Engineer: The target is a PepSY domain-containing protein from Roseimicrobium, possibly just one domain of it.

Its sequence is: MKKSPTPNAKAKTALLLTTLMGTVFLGVAQADTNEVPLNSCPAPVQAAIESNKQGGKLNEIKLLTVEGRQLYVVDLDLAGKRDLKLHVTADGSVVKSREDVSLSQAPVAVKSAAEALVPTGGHIEDVEKEVSGGKTTYVVEIDVKNGADIKAVFAEDGTVISKRAD

The starting minibinder, 87 residues long, is: SIEELSEVLRGLIQQYIAMQNRLNNVRRRMRRRKREGKGKKKKEERREEEEEEVLEDMLEELMEQIIRMFRELIREERRERRRRRRQ

Predicted starting complex, target first:
Amino acid sequence: MKKSPTPNAKAKTALLLTTLMGTVFLGVAQADTNEVPLNSCPAPVQAAIESNKQGGKLNEIKLLTVEGRQLYVVDLDLAGKRDLKLHVTADGSVVKSREDVSLSQAPVAVKSAAEALVPTGGHIEDVEKEVSGGKTTYVVEIDVKNGADIKAVFAEDGTVISKRAD
Amino acid sequence: SIEELSEVLRGLIQQYIAMQNRLNNVRRRMRRRKREGKGKKKKEERREEEEEEVLEDMLEELMEQIIRMFRELIREERRERRRRRRQ
């Protein structure tokens, strides 16, 4: 007889459940891997990307569906190693854009307010220009050497909208 | 009708609650990973940050839709009251 010893019923059940859970996990992971080609997007989404890409190179498009609502997350590579991210609904509305900018490209009031938040030994790590709901804000991440990083959001006039330790 | 609008509104609120719960779960996982601070996968961290941002945007849009639907329900109730007073 060539069969190895049969494992007990509990071992068989655990192996079967582990295999099924592994299969379901792989299927969920593949469903969560949601990159889509441009030509598969609704025509309004394609038009929105073209209108908003600023001469950037399309890197990838991801489709997220949550509770039956769809959002296209579009990553573009701009000149100077800057990223542009768009959030586009299926009807082609751009609900948010975020663009890497230099601190010198931000309004002087924002630059001054952001620099005032930098503690000794810290530095500004990232500046993003965000347009959402017709409002422009600047999202500044400040690296703090011996503490939680600071994420601050500024209006164009330098007013602090929010500040939090991350 | 008022009944139909109320049913749609109830469905939207249930979607909001479900989506808020998902956002809370994402934020909880991100906080746990930050506290542990070691051996974390860079790709998984980016994925969680992206999911958080998307959920926040969807919740804002959904809340606006809920508010618009609630206002429409109030307007429809007022129209029905006016019709009853004129009878």

Where does it sit?

Analyst: Its two helices lie against the target's strands and an adjoining loop. Helix 1 meets target Val66, Glu67 and Arg69. Helix 2 covers the target's hydrophobic Leu64, Val66 and Leu71 and pairs acidic side chains with its Lys62, Lys85, Lys96 and Arg98. All structures and outcomes here are computed, not measured.

Engineer: Is this binder improved by changing alanine 18 to asparagine?

Analyst: It appears so in the prediction, and this becomes the template, the best design so far. On helix 1, Ala18 only rests against target Glu67. Asparagine keeps that contact and adds a hydrogen bond, probably the source of the gain.

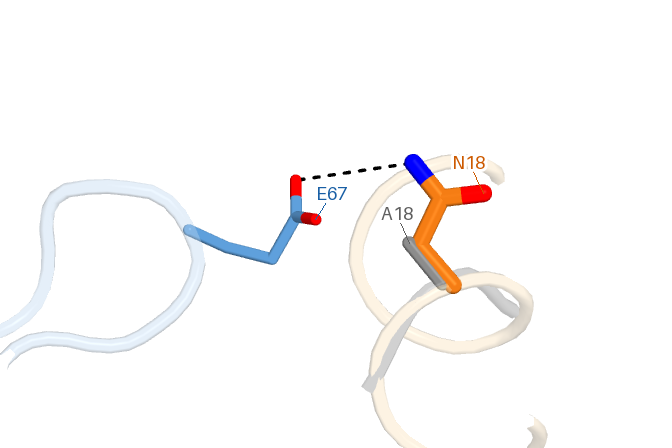
Alanine 18 to asparagine beside target Glu67, with the old side chain gray, the new one orange and the target blue. Only one of the repeated predictions is pictured each time, with dashes for its possible hydrogen bonds; a bond that most other predictions lack is treated as absent in the text.

Engineer: Is the variant with leucine 5 to glutamine, glutamate 51 to serine and valine 54 to glutamine better, worse or the same?

Analyst: Far worse, as modelled, with no reliable placement on the target. In the template, Val54 sits against target Leu64 and Leu71, while Glu51 only grazes that patch and Leu5 has no steady contact. A polar amide on those leucines is the likeliest problem, though it isn't tested alone.

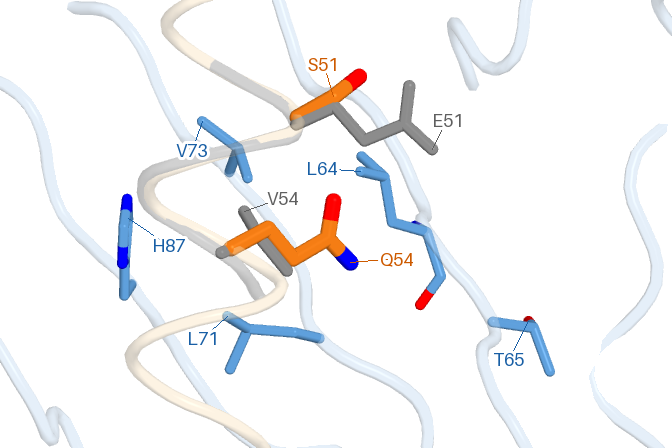
Valine 54 to glutamine and glutamate 51 to serine, overlaid on the earlier pose near target Leu64 and Leu71.

Engineer: Weaker or stronger: the binder with methionine 19 to isoleucine and arginine 86 to leucine?

Analyst: Stronger, by prediction, and both changes stay. Like methionine, Ile19 lies against target Val66 and Glu67, while binder position 86 has no partner either way. The pose shifts, bringing binder Glu61 onto target Val95. The branched isoleucine may fit better, but the credit can't be assigned.

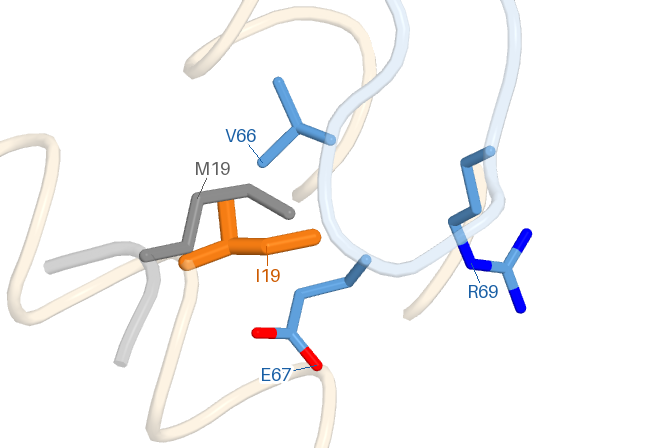
Methionine 19 to isoleucine near target Val66, Glu67 and Arg69.

Engineer: Is the glutamate 49 to serine version a better binder than the template?

Analyst: No, it's predicted to be poorer. Neither side chain at this helix 2 position steadily touches the target, so the contacts don't explain the loss.

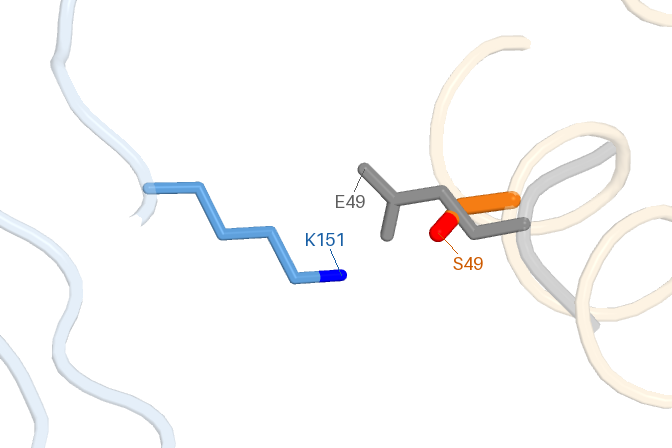
Glutamate 49 to serine, shown with target Lys151.

Engineer: Is binding worse or better with glutamate 50 to arginine, glutamate 61 to aspartate and glutamine 65 to isoleucine?

Analyst: Far worse in the prediction, which settles on no dependable pose. The template's Glu50 forms salt bridges with target Lys62 and Lys85, which arginine would probably repel. Isoleucine also can't make Gln65's hydrogen bond to target Arg69, and the shorter Asp61 may miss target Val95. Any of these could contribute.

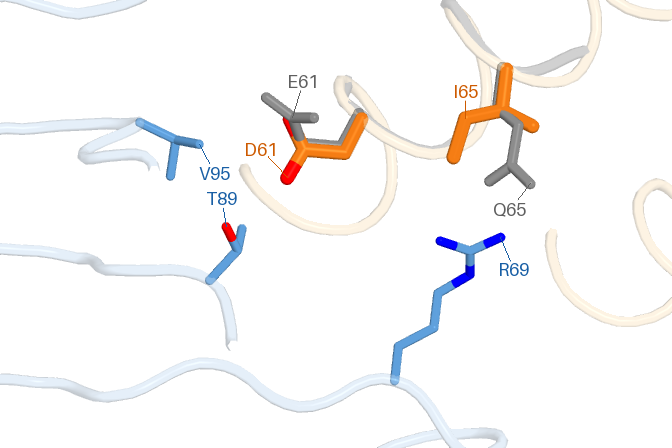
Glutamate 61 to aspartate and glutamine 65 to isoleucine, overlaid on the earlier pose near target Arg69 and Val95.

Engineer: Does glutamate 53 to aspartate disrupt association with the target?

Analyst: No, predicted association is about the same, and the template stands. Glu53 bridges to target Lys85 and Arg98, while the shorter aspartate reaches only the arginine. Its bridge to the lysine therefore seems dispensable.

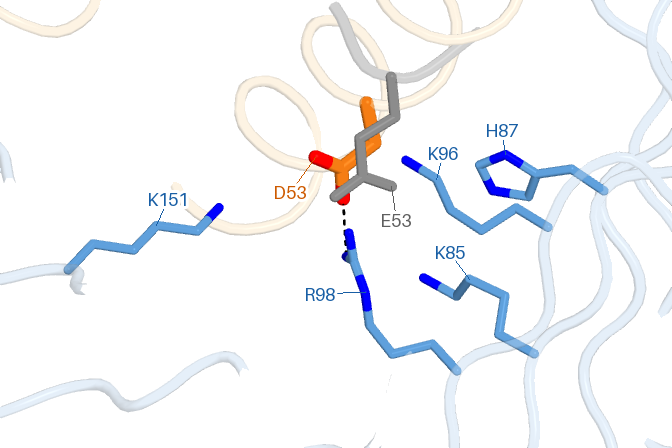
Glutamate 53 to aspartate near target Lys85, His87 and Arg98.

Engineer: Is the binder improved by arginine 47 to tyrosine, glutamate 53 to glutamine and aspartate 57 to leucine?

Analyst: It appears not; modelled binding hardly moves, so none is kept. Binder positions 53 and 57 give up their salt bridges, but Leu57 nestles against target Leu71, His87, Val95 and Lys96, and Tyr47 leans on target Lys62. New packing may offset the lost charge pairs.

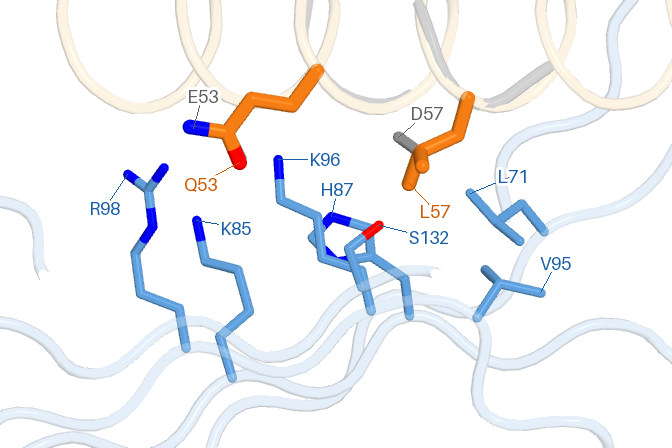
Aspartate 57 to leucine and glutamate 53 to glutamine near target Leu71, His87, Lys96 and Arg98.

Engineer: Is the glutamate 50 to tryptophan variant better, worse or the same as the template?

Analyst: Far worse, as computed. Tryptophan touches target Lys62 and Lys85 but can't pair with their charges. The pose shifts, and binder Glu61 leaves target Val95. This lone change suggests the position needs negative charge, modest size or both.

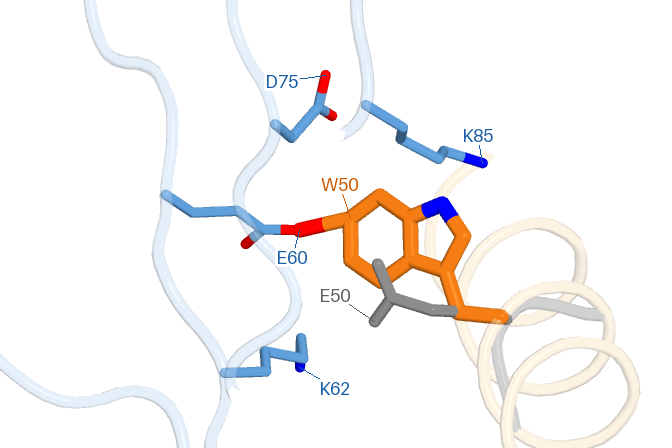
Glutamate 50 to tryptophan near target Lys62, Asp75 and Lys85.

Engineer: Weaker or stronger: arginine 10 to glutamine, glutamate 50 to aspartate and arginine 84 to glutamine?

Analyst: Stronger in the prediction, and all three enter the template. Asp50 keeps both lysine bridges. The binder shifts, pairing its Lys43 with target Glu35 and bonding its Arg22 to the backbone of target Thr65, though its Asp57 loses a hydrogen bond to target His87. Positions 10 and 84 make no steady contact, so the shorter acid is a plausible but unproven cause.

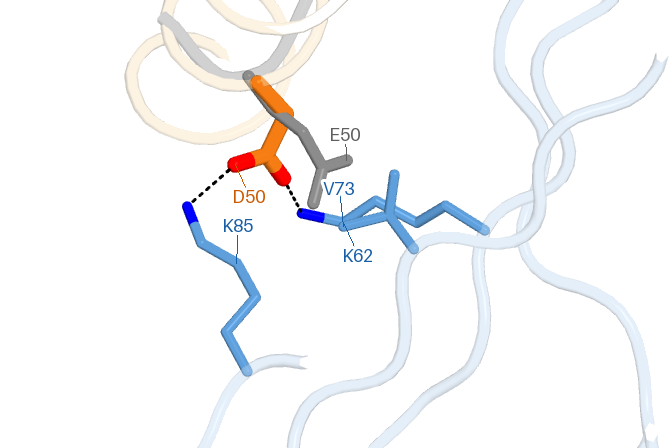
Glutamate 50 to aspartate near target Lys62, Val73 and Lys85.

Engineer: Is binding worse or better with glutamine 15 to methionine and aspartate 50 to glutamate?

Analyst: Worse, as modelled. On helix 1, Met15 touches target Glu67 and Arg69 but lacks glutamine's hydrogen bond to that arginine. Glu50 keeps its bridges yet comes off target Val73, and binder Lys43 loses its pairing. Either change could be responsible.

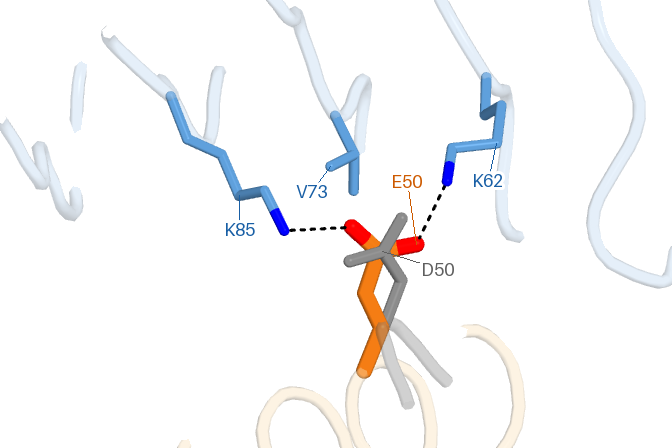
Aspartate 50 to glutamate near target Lys62, Val73 and Lys85.

Engineer: Do arginine 46 to glutamine, arginine 47 to leucine and leucine 55 to isoleucine disrupt association?

Analyst: Yes, predicted association is badly disrupted. The pose shifts, binder position 47 leaves target Thr33, and Ile55 only brushes target Val66, where leucine sits snugly. Looser hydrophobic packing may matter, but this round can't separate it from the loss of the arginines.

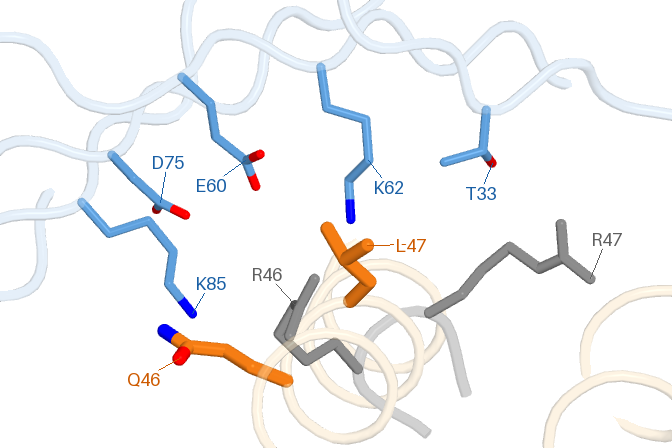
Arginine 47 to leucine and arginine 46 to glutamine near target Thr33, Lys62 and Lys85.

Engineer: Does glutamate 61 to phenylalanine disrupt it?

Analyst: Yes, severely, by prediction. Glu61 has no steady partner in this template, and phenylalanine merely skims target Arg69. The binder shifts, putting both its Arg27 and Glu52 near target Arg164. The bulky ring may favor another pose, but its contacts hardly explain so large a loss.

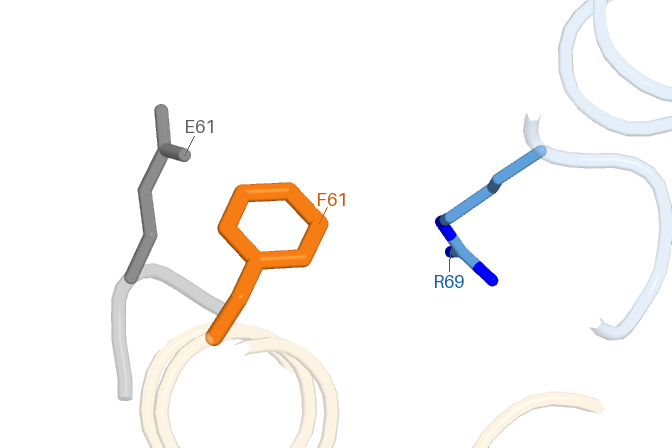
Glutamate 61 to phenylalanine beside target Arg69.

Engineer: Is the binder improved by arginine 46 to phenylalanine?

Analyst: It appears not; computed binding worsens. Arg46 only grazes target Lys62, and phenylalanine holds no contact, so direct contacts say little. Losing a positive charge near target Glu60 is one possible reason.

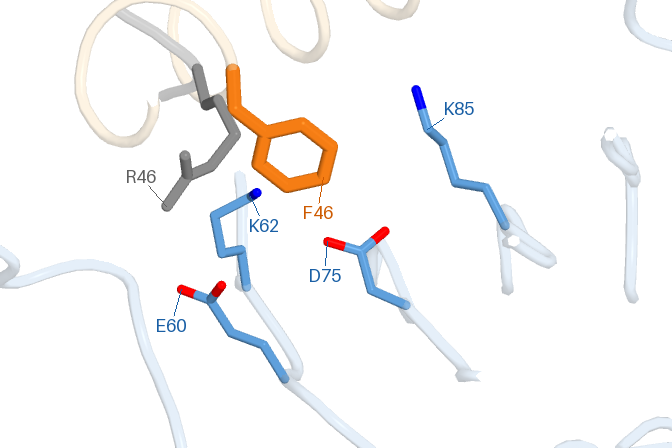
Arginine 46 to phenylalanine, shown with target Glu60 and Lys62.

Engineer: Better, worse or the same: isoleucine 2 to valine, arginine 47 to aspartate and aspartate 57 to isoleucine?

Analyst: Better, as predicted, and all three are carried forward. Asp47 forms a salt bridge with target Lys62. Ile57 trades a bridge to target Lys96 for packing against it and target Leu71 and His87. Val2 has no steady contact. The shifted pose brings binder Met58 and Gln65 to target Arg69, while binder Arg22, Lys43 and Glu53 each lose a polar link. Both helix 2 changes seem to suit their surroundings, but neither is isolated.

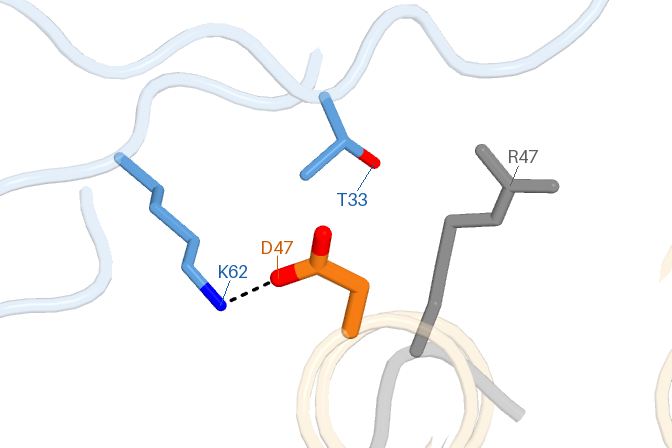
Arginine 47 to aspartate near target Thr33 and Lys62.

Engineer: Weaker or stronger: serine 6 to alanine, lysine 43 to arginine and glutamine 65 to glutamate?

Analyst: Neither, as modelled, so the template stays. Arg43 gains bridges to target Glu35 and Glu60 but approaches the target's positive Lys62. Glu65 turns a hydrogen bond with target Arg69 into a salt bridge, and Ala6 has no partner. Repulsion and the cost of stripping water from charges may cancel the gains.

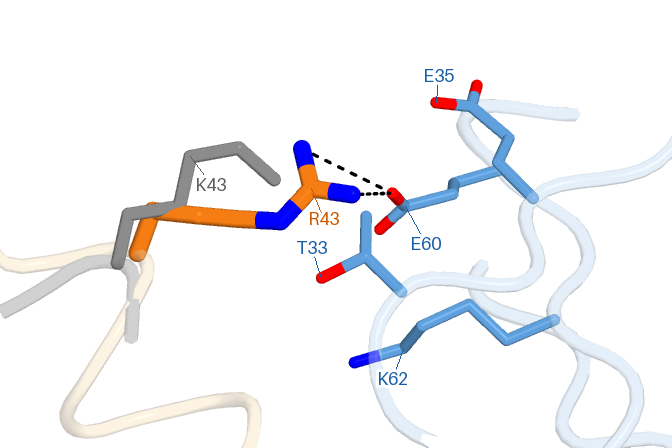
Lysine 43 to arginine near target Glu35, Glu60 and Lys62.

Engineer: Which design is best overall?

Analyst: The one from round fourteen, predicted to bind far better than the start, with a confidently modelled interface. It carries Val2, Gln10, Asn18, Ile19, Asp47, Asp50, Ile57, Gln84 and Leu86.

Its sequence is: SVEELSEVLQGLIQQYINIQNRLNNVRRRMRRRKREGKGKKKKEERDEEDEEEVLEIMLEELMEQIIRMFRELIREERRERRRQRLQ

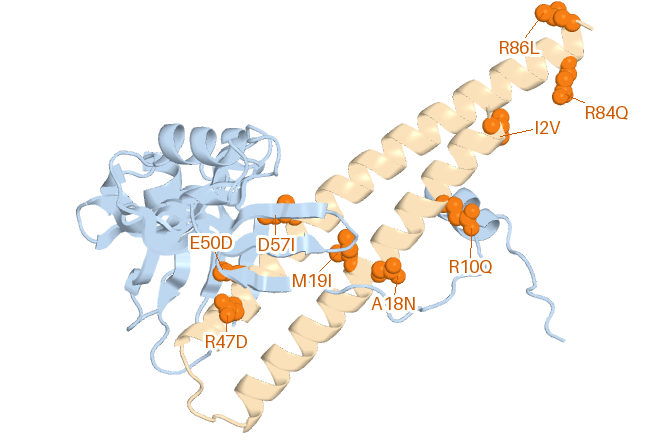
The final complex, with the target pale blue, the binder pale orange and side chains that differ from the start as orange spheres.

Engineer: What does this target want from a binder?

Analyst: The predictions favor a hydrophobic center, with binder Ile19, Val54, Leu55, Ile57 and Met58 covering target Leu64, Val66 and Leu71. On one side they favor hydrogen-bonding amides: Asn18 for target Glu67, and Gln15 and Gln65 for target Arg69, though glutamate seems tolerated at 65. On the other they favor complementary charges: Asp47 and Asp50 at the target's Lys62 and Lys85 patch, Arg46 at target Glu60, and the more forgiving Glu53 at target Lys96 and Arg98.

They disfavor the aromatic residues tried at binder positions 46, 50 and 61, and serine at 49. Less certainly, since those changes come in groups, they also disfavor a polar residue at 54 or a positive one at 50.